# Side chain by side chain: a minibinder for a bacterial transcriptional regulator

The starting design is a 78-residue minibinder that rests against a bacterial transcriptional regulator, mainly through its first helix. All structures and binding outcomes here are computer predictions, not measurements.

Target sequence: MERLYLVLQSQITELFEAGKVKEVTIERVSLKKWYPVFQIDDEQLGQIACSIRVNKEHELRTWADLRLLAEFLKDKCGVEECRLNLQSTEDSE

Starting binder: NNMEEFDIDEGPSALLDMALQMLPLLTSEQLVYTMELIRKVKSKKRKIKYITRMIKYYEGRDDNAVRELKEFLKEVQQ

In silico complex, binder last:
Amino acid sequence: MERLYLVLQSQITELFEAGKVKEVTIERVSLKKWYPVFQIDDEQLGQIACSIRVNKEHELRTWADLRLLAEFLKDKCGVEECRLNLQSTEDSE
Amino acid sequence: NNMEEFDIDEGPSALLDMALQMLPLLTSEQLVYTMELIRKVKSKKRKIKYITRMIKYYEGRDDNAVRELKEFLKEVQQ
């Protein structure tokens, strides 16, 4: 699934509690602009890639500080491990 | 509970939210599953909102989906 769906933080917690999150990767748009990608596997809806949106807006939430993002993933989302992709989408093309 | 008031009234479950974003891609089986996700929504007003949004999308695109969703809407409105 190439499309990235945007959901609320509380919805990510819900997916973890349901055992549907298979992989978490921290991705990077650019220096100091990080976001998590959650790979969801649901028996009915299939495989879905999602990230967190800003509150009621349909806009990707990003973090400037990787440490704060890691703490957020642990404390608010229940993430225990994740991969870190240091290559940014804005890095040399 | 009280700290979660906006979550109770504000948004669908994670799966329902994603299903509503995936309407162009849902199979018939996934449409039925989406209706079951809507059954779990606490607010009747929210159920009607989601069903109506789906009907609006499928109208002119999938007559069978519209028929099923209209039956579901009647059930929820009872």
């Amino acid at each position: 699934m190439e499309r990235l769906y945007l959901v609320l933080q509380s919805q990510i917690t819900e997916l973890f509690e349901a055992g549907k999150v298979k992989e978490v990767t921290i991705e990077r748009v650019s220096l100091k602009k990080w976001y998590p990608v959650f790979q969801i596997d649901d028996e009915q809806l299939g495989q879905i890639a999602c990230s967190i949106r800003v509150n009621k807006e349909h806009e990707l939430r990003t973090w400037a500080d990787l440490r704060l993002l890691a703490e957020f993933l642990k404390d608010k989302c229940g993430v225990e491990e994740c991969r870190l992709n240091l290559q940014s989408t804005e890095d040399s093309e | 509970n009280n700290m979660e008031e906006f979550d109770i009234d504000e948004g669908p479950s994670a799966l329902l939210d994603m299903a509503l974003q995936m309407l162009p891609l849902l199979t018939s089986e996934q449409l039925v599953y989406t209706m079951e996700l809507i059954r779990k929504v606490k607010s009747k007003k929210r159920k009607i909102k989601y069903i109506t949004r789906m009907i609006k999308y499928y109208e002119g695109r999938d007559d069978n989906a519209v028929r099923e969703l209209k039956e579901f809407l009647k059930e929820v409105q009872q």

Just before that helix, the backbone of binder Pro12 hydrogen-bonds to target Gln11. Binder Ala14 nestles against target Gln11 and Leu15, with a backbone hydrogen bond to target Glu14. The binder's Leu15, Met18, Ala19 and Met22 cover a largely hydrophobic patch formed by the target's Tyr5, Val7, Leu15, Leu45 and Ile48. Binder Asp17 and Gln21 add polar contacts, while Gln30 and Tyr33, on the second helix, meet the target loop carrying Gln44 and Leu45.

Each step changes binder residues in the best design so far, called the reference.

## Step 1

Problem: Is changing Asp7 to Thr and Gln21 to Leu predicted to be favourable or unfavourable for binding?

Solution: Unfavourable. Gln21 lies against target Tyr5 and hydrogen-bonds to the target's His58 and Leu6 backbone, whereas Asp7, in a loop, has no lasting contact. Leucine's side chain cannot form those bonds, a plausible cause, though the variant cannot be placed reliably on the target.

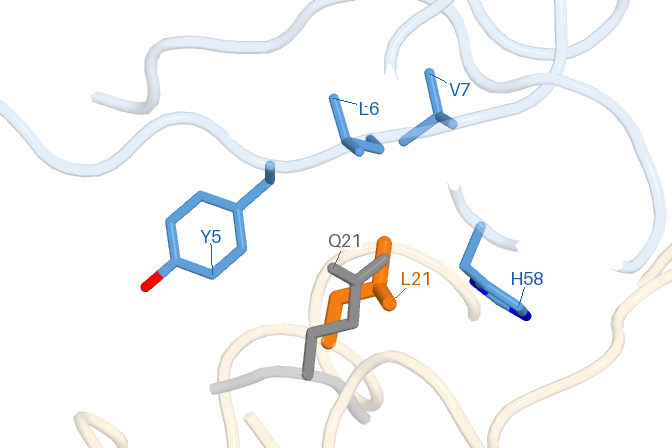
Gln21 to Leu, with the old side chain gray, the new one orange, and target Tyr5, Leu6, Val7 and His58 blue. The close-ups each come from a single predicted structure, whose polar contacts are dashed; the text goes by what most predictions agree on, which may be fewer bonds.

## Step 2

Problem: Is Ala14 to His predicted to strengthen or weaken binding?

Solution: It is predicted to weaken it greatly. Alanine's methyl group sits against target Gln11 and Leu15, where an imidazole ring probably lacks room. No dependable bound structure emerges to confirm this.

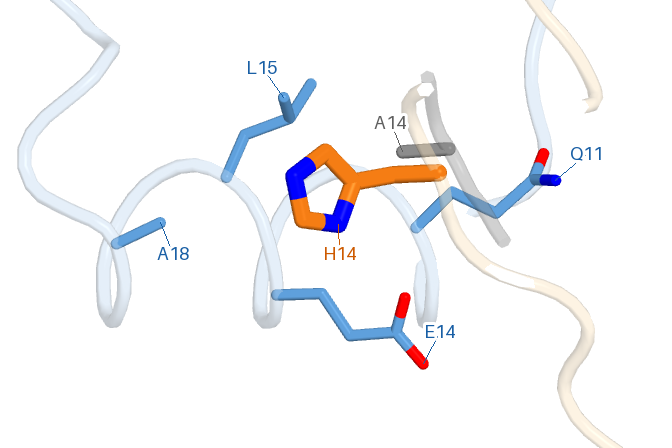
Ala14 to His beside target Gln11, Glu14, Leu15 and Ala18.

## Step 3

Problem: With Ile8 to Ala and Ala14 to Ile, is predicted binding worse than the reference's?

Solution: Yes, far worse, and the binder's position becomes uncertain. Loop residue Ile8 has no steady partner in this reference, so suspicion falls on position 14, where a branched side chain may crowd the target helix.

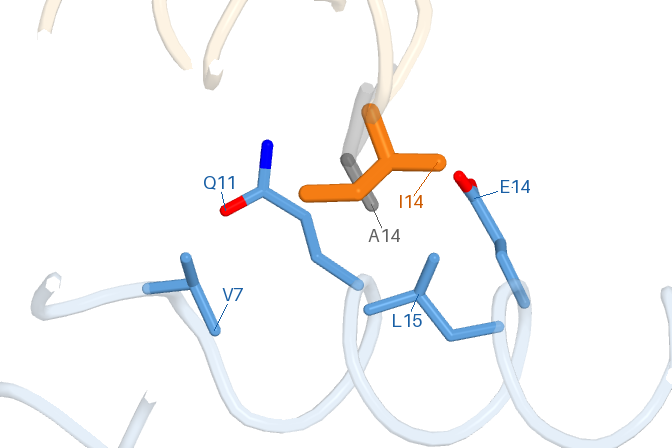
Ala14 to Ile beside target Val7, Gln11, Glu14 and Leu15.

## Step 4

Problem: Do Asp7 to His and Gln21 to Ser compromise predicted binding?

Solution: Yes, they do. Serine is polar but probably too short to reach the target's Leu6 backbone and His58 as glutamine does. The new contacts are unresolved, and since Asp7 changes too, neither position can take the blame alone.

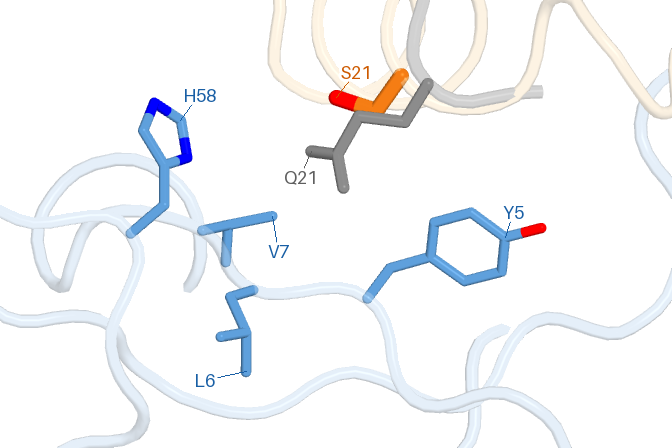
Gln21 to Ser near target Tyr5, Leu6, Val7 and His58.

## Step 5

Problem: Should we expect Ala14 to Leu with Asp17 to Tyr to be favourable or unfavourable for binding?

Solution: Strongly unfavourable, so the starting design remains the reference. Asp17 hydrogen-bonds to target Gln11 and forms a salt bridge with target Arg53. Tyrosine removes that charge, while leucine again enlarges position 14. With no trustworthy placement, this step cannot separate the effects.

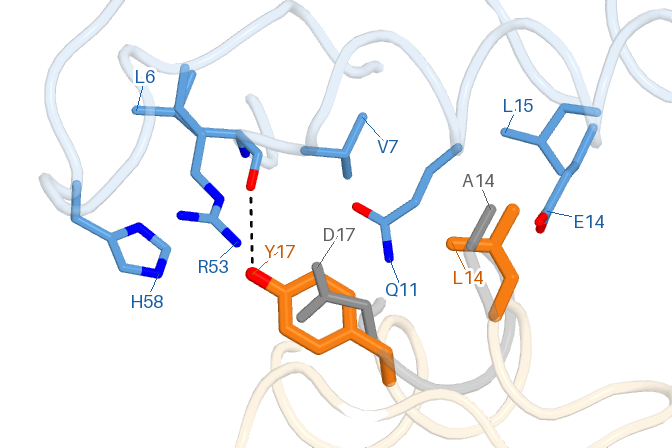
Ala14 to Leu and Asp17 to Tyr among target Gln11, Glu14, Leu15 and Arg53.

## Step 6

Problem: Are Met3 to Tyr and Met18 to Ile predicted to strengthen or weaken binding?

Solution: They are predicted to strengthen it greatly, and both enter the reference. Ile18 keeps methionine's contacts with target Val7 and Ile48 but trades target Leu15 for Cys50. A stiffer, branched side chain may fit these strand residues more snugly. Loop position 3 has no steady contact before or after, making Ile18 the likelier contributor, although it is not tested alone.

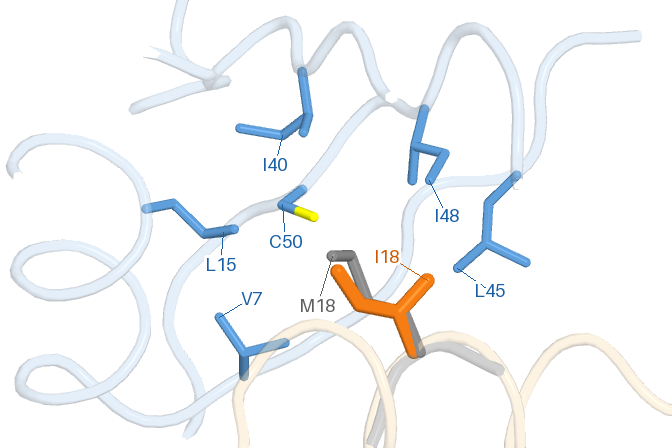
Met18 to Ile among target Val7, Leu15, Ile48 and Cys50.

## Step 7

Problem: Is the Asp17 to Tyr variant predicted to bind worse than the reference?

Solution: No, better, and it becomes the reference. Tyr17 gives up the salt bridge and the hydrogen bond to target Gln11, but lies against target Val7 and Gln11 and hydrogen-bonds to target Arg53 and His58. A ring with a polar tip seems to suit this mixed surface. In hindsight, Leu14 is the likelier culprit in step 5.

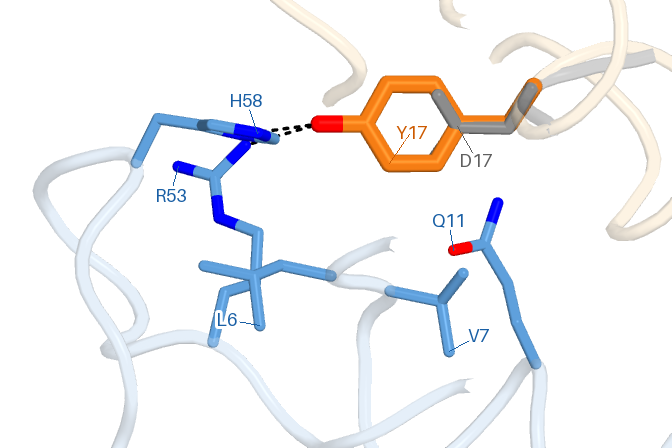
Asp17 to Tyr with target Val7, Gln11, Arg53 and His58.

## Step 8

Problem: Does changing binder Leu15 to Tyr compromise modelled binding?

Solution: Yes, severely. Tyrosine touches the same target residues as leucine: Leu15, Lys20, Asp42 and Leu45. Elsewhere, binder Tyr17 gains contact with target Arg53, and binder Gln21 loses its bond to target His58. The larger ring may nudge the helix, but the contacts hardly explain so large a drop.

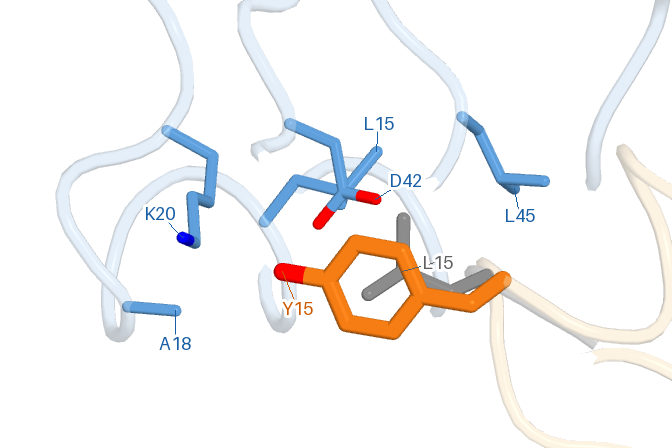
Binder Leu15 to Tyr against target Leu15, Lys20, Asp42 and Leu45.

## Step 9

Problem: Are Ile18 to Val and Tyr33 to Arg together favourable or unfavourable for predicted binding?

Solution: Very unfavourable. Val18 keeps target Ile48 and picks up target Tyr5, but loses target Val7 and Cys50. Arg33 stays against the target loop, forming a salt bridge with its Asp42 while approaching the like charge of target Lys20. Binder Gln30 also shifts its hydrogen bond from the backbone of target Gln44 to that of Leu45. Poorer filling, repulsion or both could be responsible.

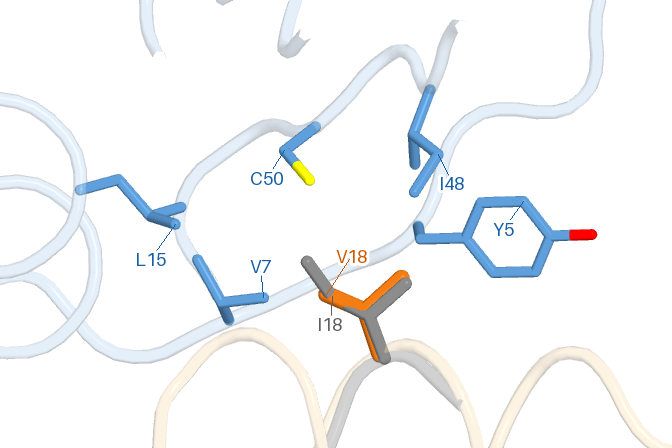
Ile18 to Val among target Tyr5, Val7, Ile48 and Cys50.

## Step 10

Problem: Is Ile8 to Val expected to strengthen or weaken binding?

Solution: Neither; predicted binding stays about the same, and the reference keeps isoleucine. Ile8 by now touches target Leu8, and the shorter valine lets go, suggesting that this contact matters little.

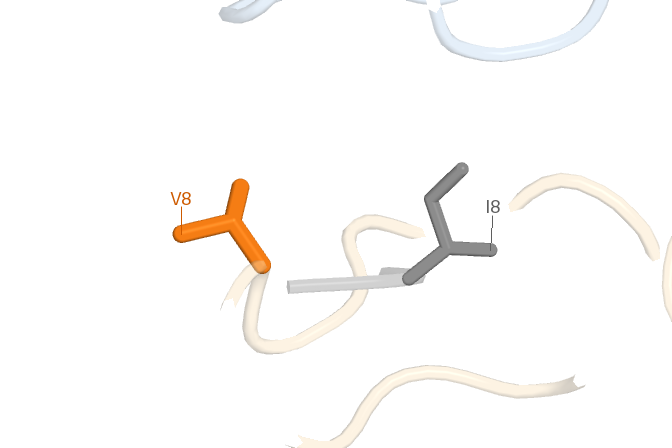
Ile8 to Val, with the old binder overlaid on the new pose and no target residue near enough to draw.

## Step 11

Problem: With Ile8 to Pro and Ala14 to Ile, is computed binding worse than the reference's?

Solution: Yes, much worse, with no reliable bound arrangement. Proline may distort the loop beside target Leu8, but the recurring feature is a larger residue 14, probably crowding target Gln11 and Leu15.

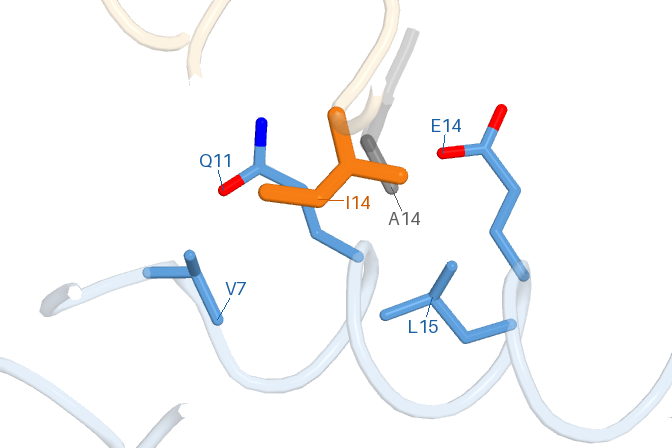
Ala14 to Ile facing target Val7, Gln11, Glu14 and Leu15.

## Step 12

Problem: Do Phe6 to Trp and Gln30 to Ile compromise predicted binding?

Solution: Yes, heavily. Gln30 hydrogen-bonds to the backbone of target Gln44 and leans on target Leu45; isoleucine does neither. Target Leu45 also exchanges binder Leu15 for Ile18 as a partner. Loop residue Phe6 only grazes target Arg53 and tryptophan finds no steady contact, so position 30 looks the more probable cause.

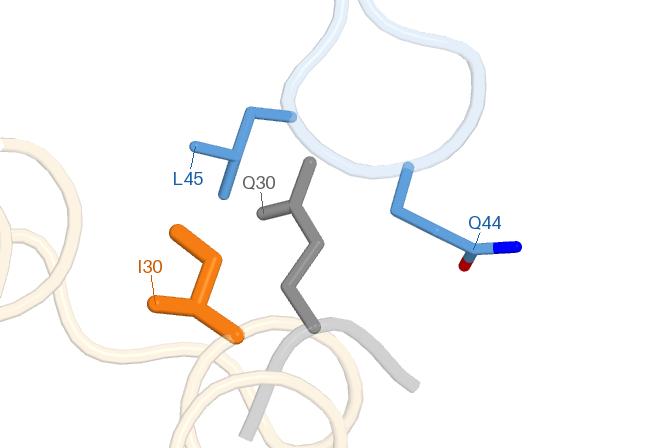
Gln30 to Ile beside target Gln44 and Leu45.

## Step 13

Problem: Is Tyr17 to Gln favourable or unfavourable for modelled binding?

Solution: Unfavourable. Glutamine still touches target Val7 and Gln11 but lacks the hydrogen bonds to target Arg53 and His58. Binder Ile18 also loses target Cys50, and binder Gln21 its bond to target His58, so tyrosine may help seat its neighbours.

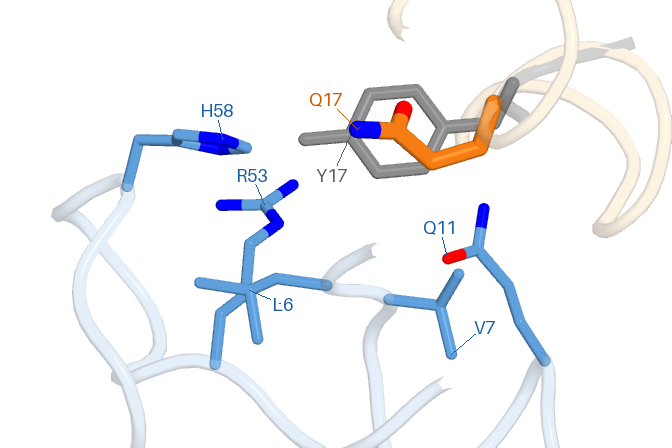
Tyr17 to Gln with target Val7, Gln11, Arg53 and His58.

## Step 14

Problem: Are Ser13 to Asp and Tyr17 to Phe predicted to strengthen or weaken binding?

Solution: They are predicted to weaken it. Phenylalanine stays against target Val7 and Gln11 but has no hydroxyl for target Arg53 and His58, and binder Gln21 loses its bond to that histidine too. Loop residue Ser13 only brushes target Gln11 and Glu14, whereas aspartate brings a like charge near that glutamate. Either change could contribute.

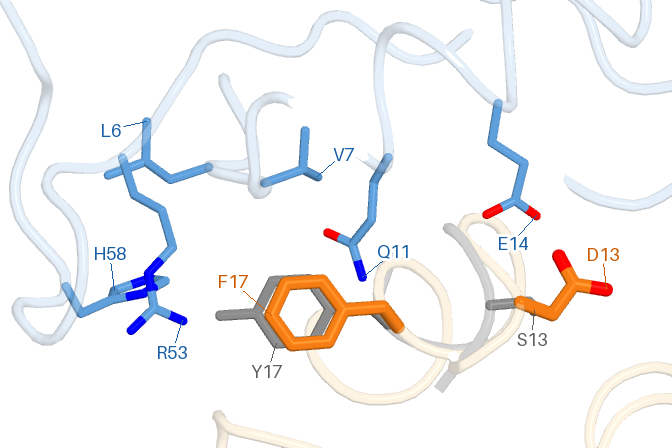
Ser13 to Asp and Tyr17 to Phe near target Gln11, Glu14, Arg53 and His58.

## Step 15

Problem: With Ile8 to Val and Pro12 to Met, is predicted binding worse than the reference's?

Solution: No, it is better, and both changes are carried forward. Position 8 still touches target Leu8, and position 12 keeps its backbone hydrogen bond to target Gln11, so the contacts offer no explanation. Valine alone is neutral in step 10, which points to Met12, by itself or in combination.

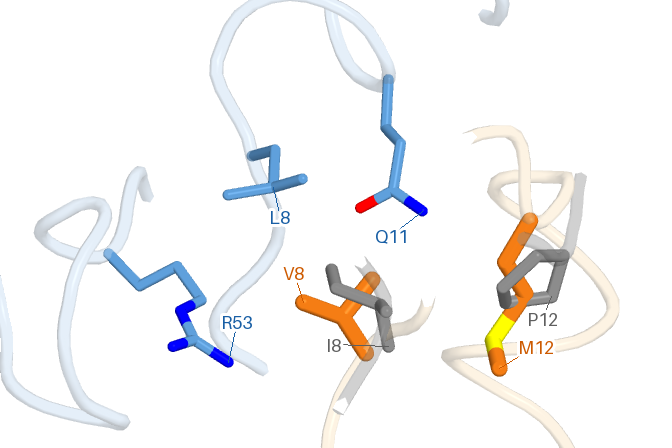
Ile8 to Val and Pro12 to Met near target Leu8, Gln11 and Arg53.

## Step 16

Problem: Does Gln30 to Trp compromise computed binding?

Solution: Yes, greatly. Tryptophan retains both the hydrogen bond to the target's Gln44 backbone and the contact with target Leu45, leaving the drop unexplained. Perhaps slender, flexible glutamine fits this loop better than either a bulky ring or branched isoleucine.

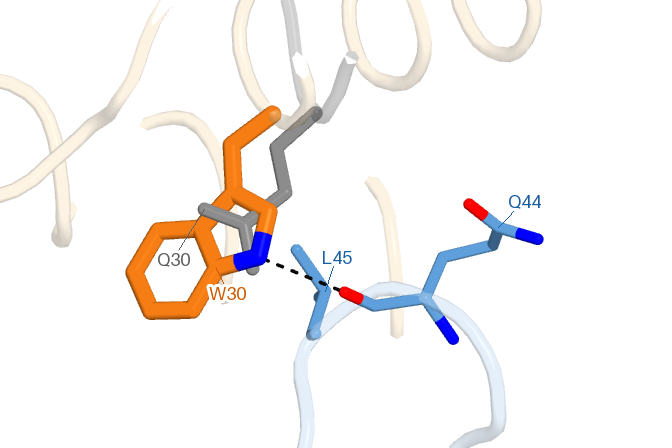
Gln30 to Trp beside target Gln44 and Leu45.

## Step 17

Problem: Is Tyr17 to Asp with Thr27 to Asp predicted to be favourable or unfavourable for binding?

Solution: Highly unfavourable, so the reference stands. Asp17 recovers its hydrogen bond to target Gln11 and salt bridge with target Arg53, but loses target Val7 and His58. Binder Val8 also releases target Leu8, and binder Met12 loses its bond to target Gln11. Loop position 27 has no steady contact in either form, which implicates position 17.

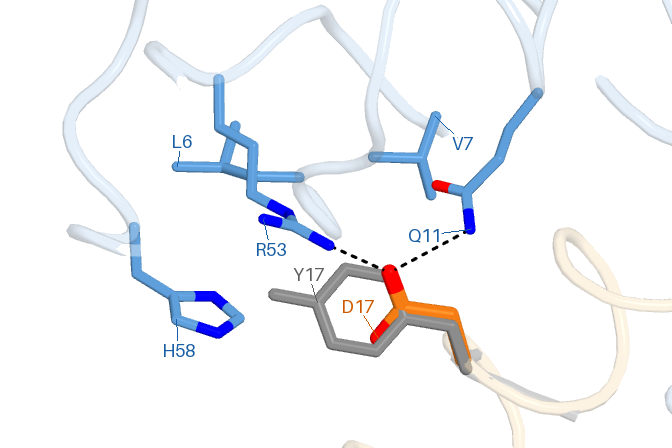
Tyr17 to Asp with target Val7, Gln11, Arg53 and His58.

## What this target wants

The best design comes from step 15 and is predicted to bind far better than the start. It carries Met3 to Tyr, Ile8 to Val, Pro12 to Met, Asp17 to Tyr and Met18 to Ile.

Final binder: NNYEEFDVDEGMSALLYIALQMLPLLTSEQLVYTMELIRKVKSKKRKIKYITRMIKYYEGRDDNAVRELKEFLKEVQQ

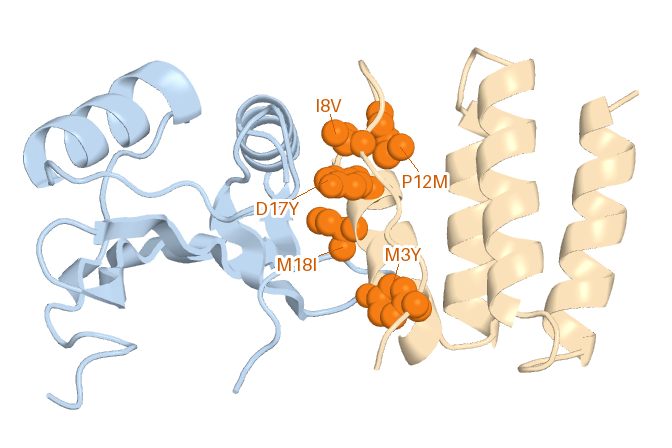
The final complex, with the target pale blue, the binder pale orange and side chains that differ from the start as orange spheres.

The predictions favour a first helix with small Ala14 against the target helix, leucine rather than tyrosine at 15, and Ile18 against target Val7, Ile48 and Cys50. At 17 they favour tyrosine, whose ring covers target Val7 and Gln11 while its hydroxyl can reach target Arg53 and His58. They also favour keeping glutamine at 21 and 30, where it hydrogen-bonds to the target backbone, and Tyr33 against the target loop. The evidence for 18, 21 and 33 comes only from paired changes.

In the binder's leading loop, the favoured design pairs Val8 with Met12, while Glu5 hydrogen-bonds to target His58 and Asp7 forms a salt bridge with target Arg53. The predictions argue against enlarging position 14, placing bulky rings at 15 or 30, or replacing Tyr17, and more tentatively against shrinking Ile18 or bringing like charges near target Glu14 and Lys20.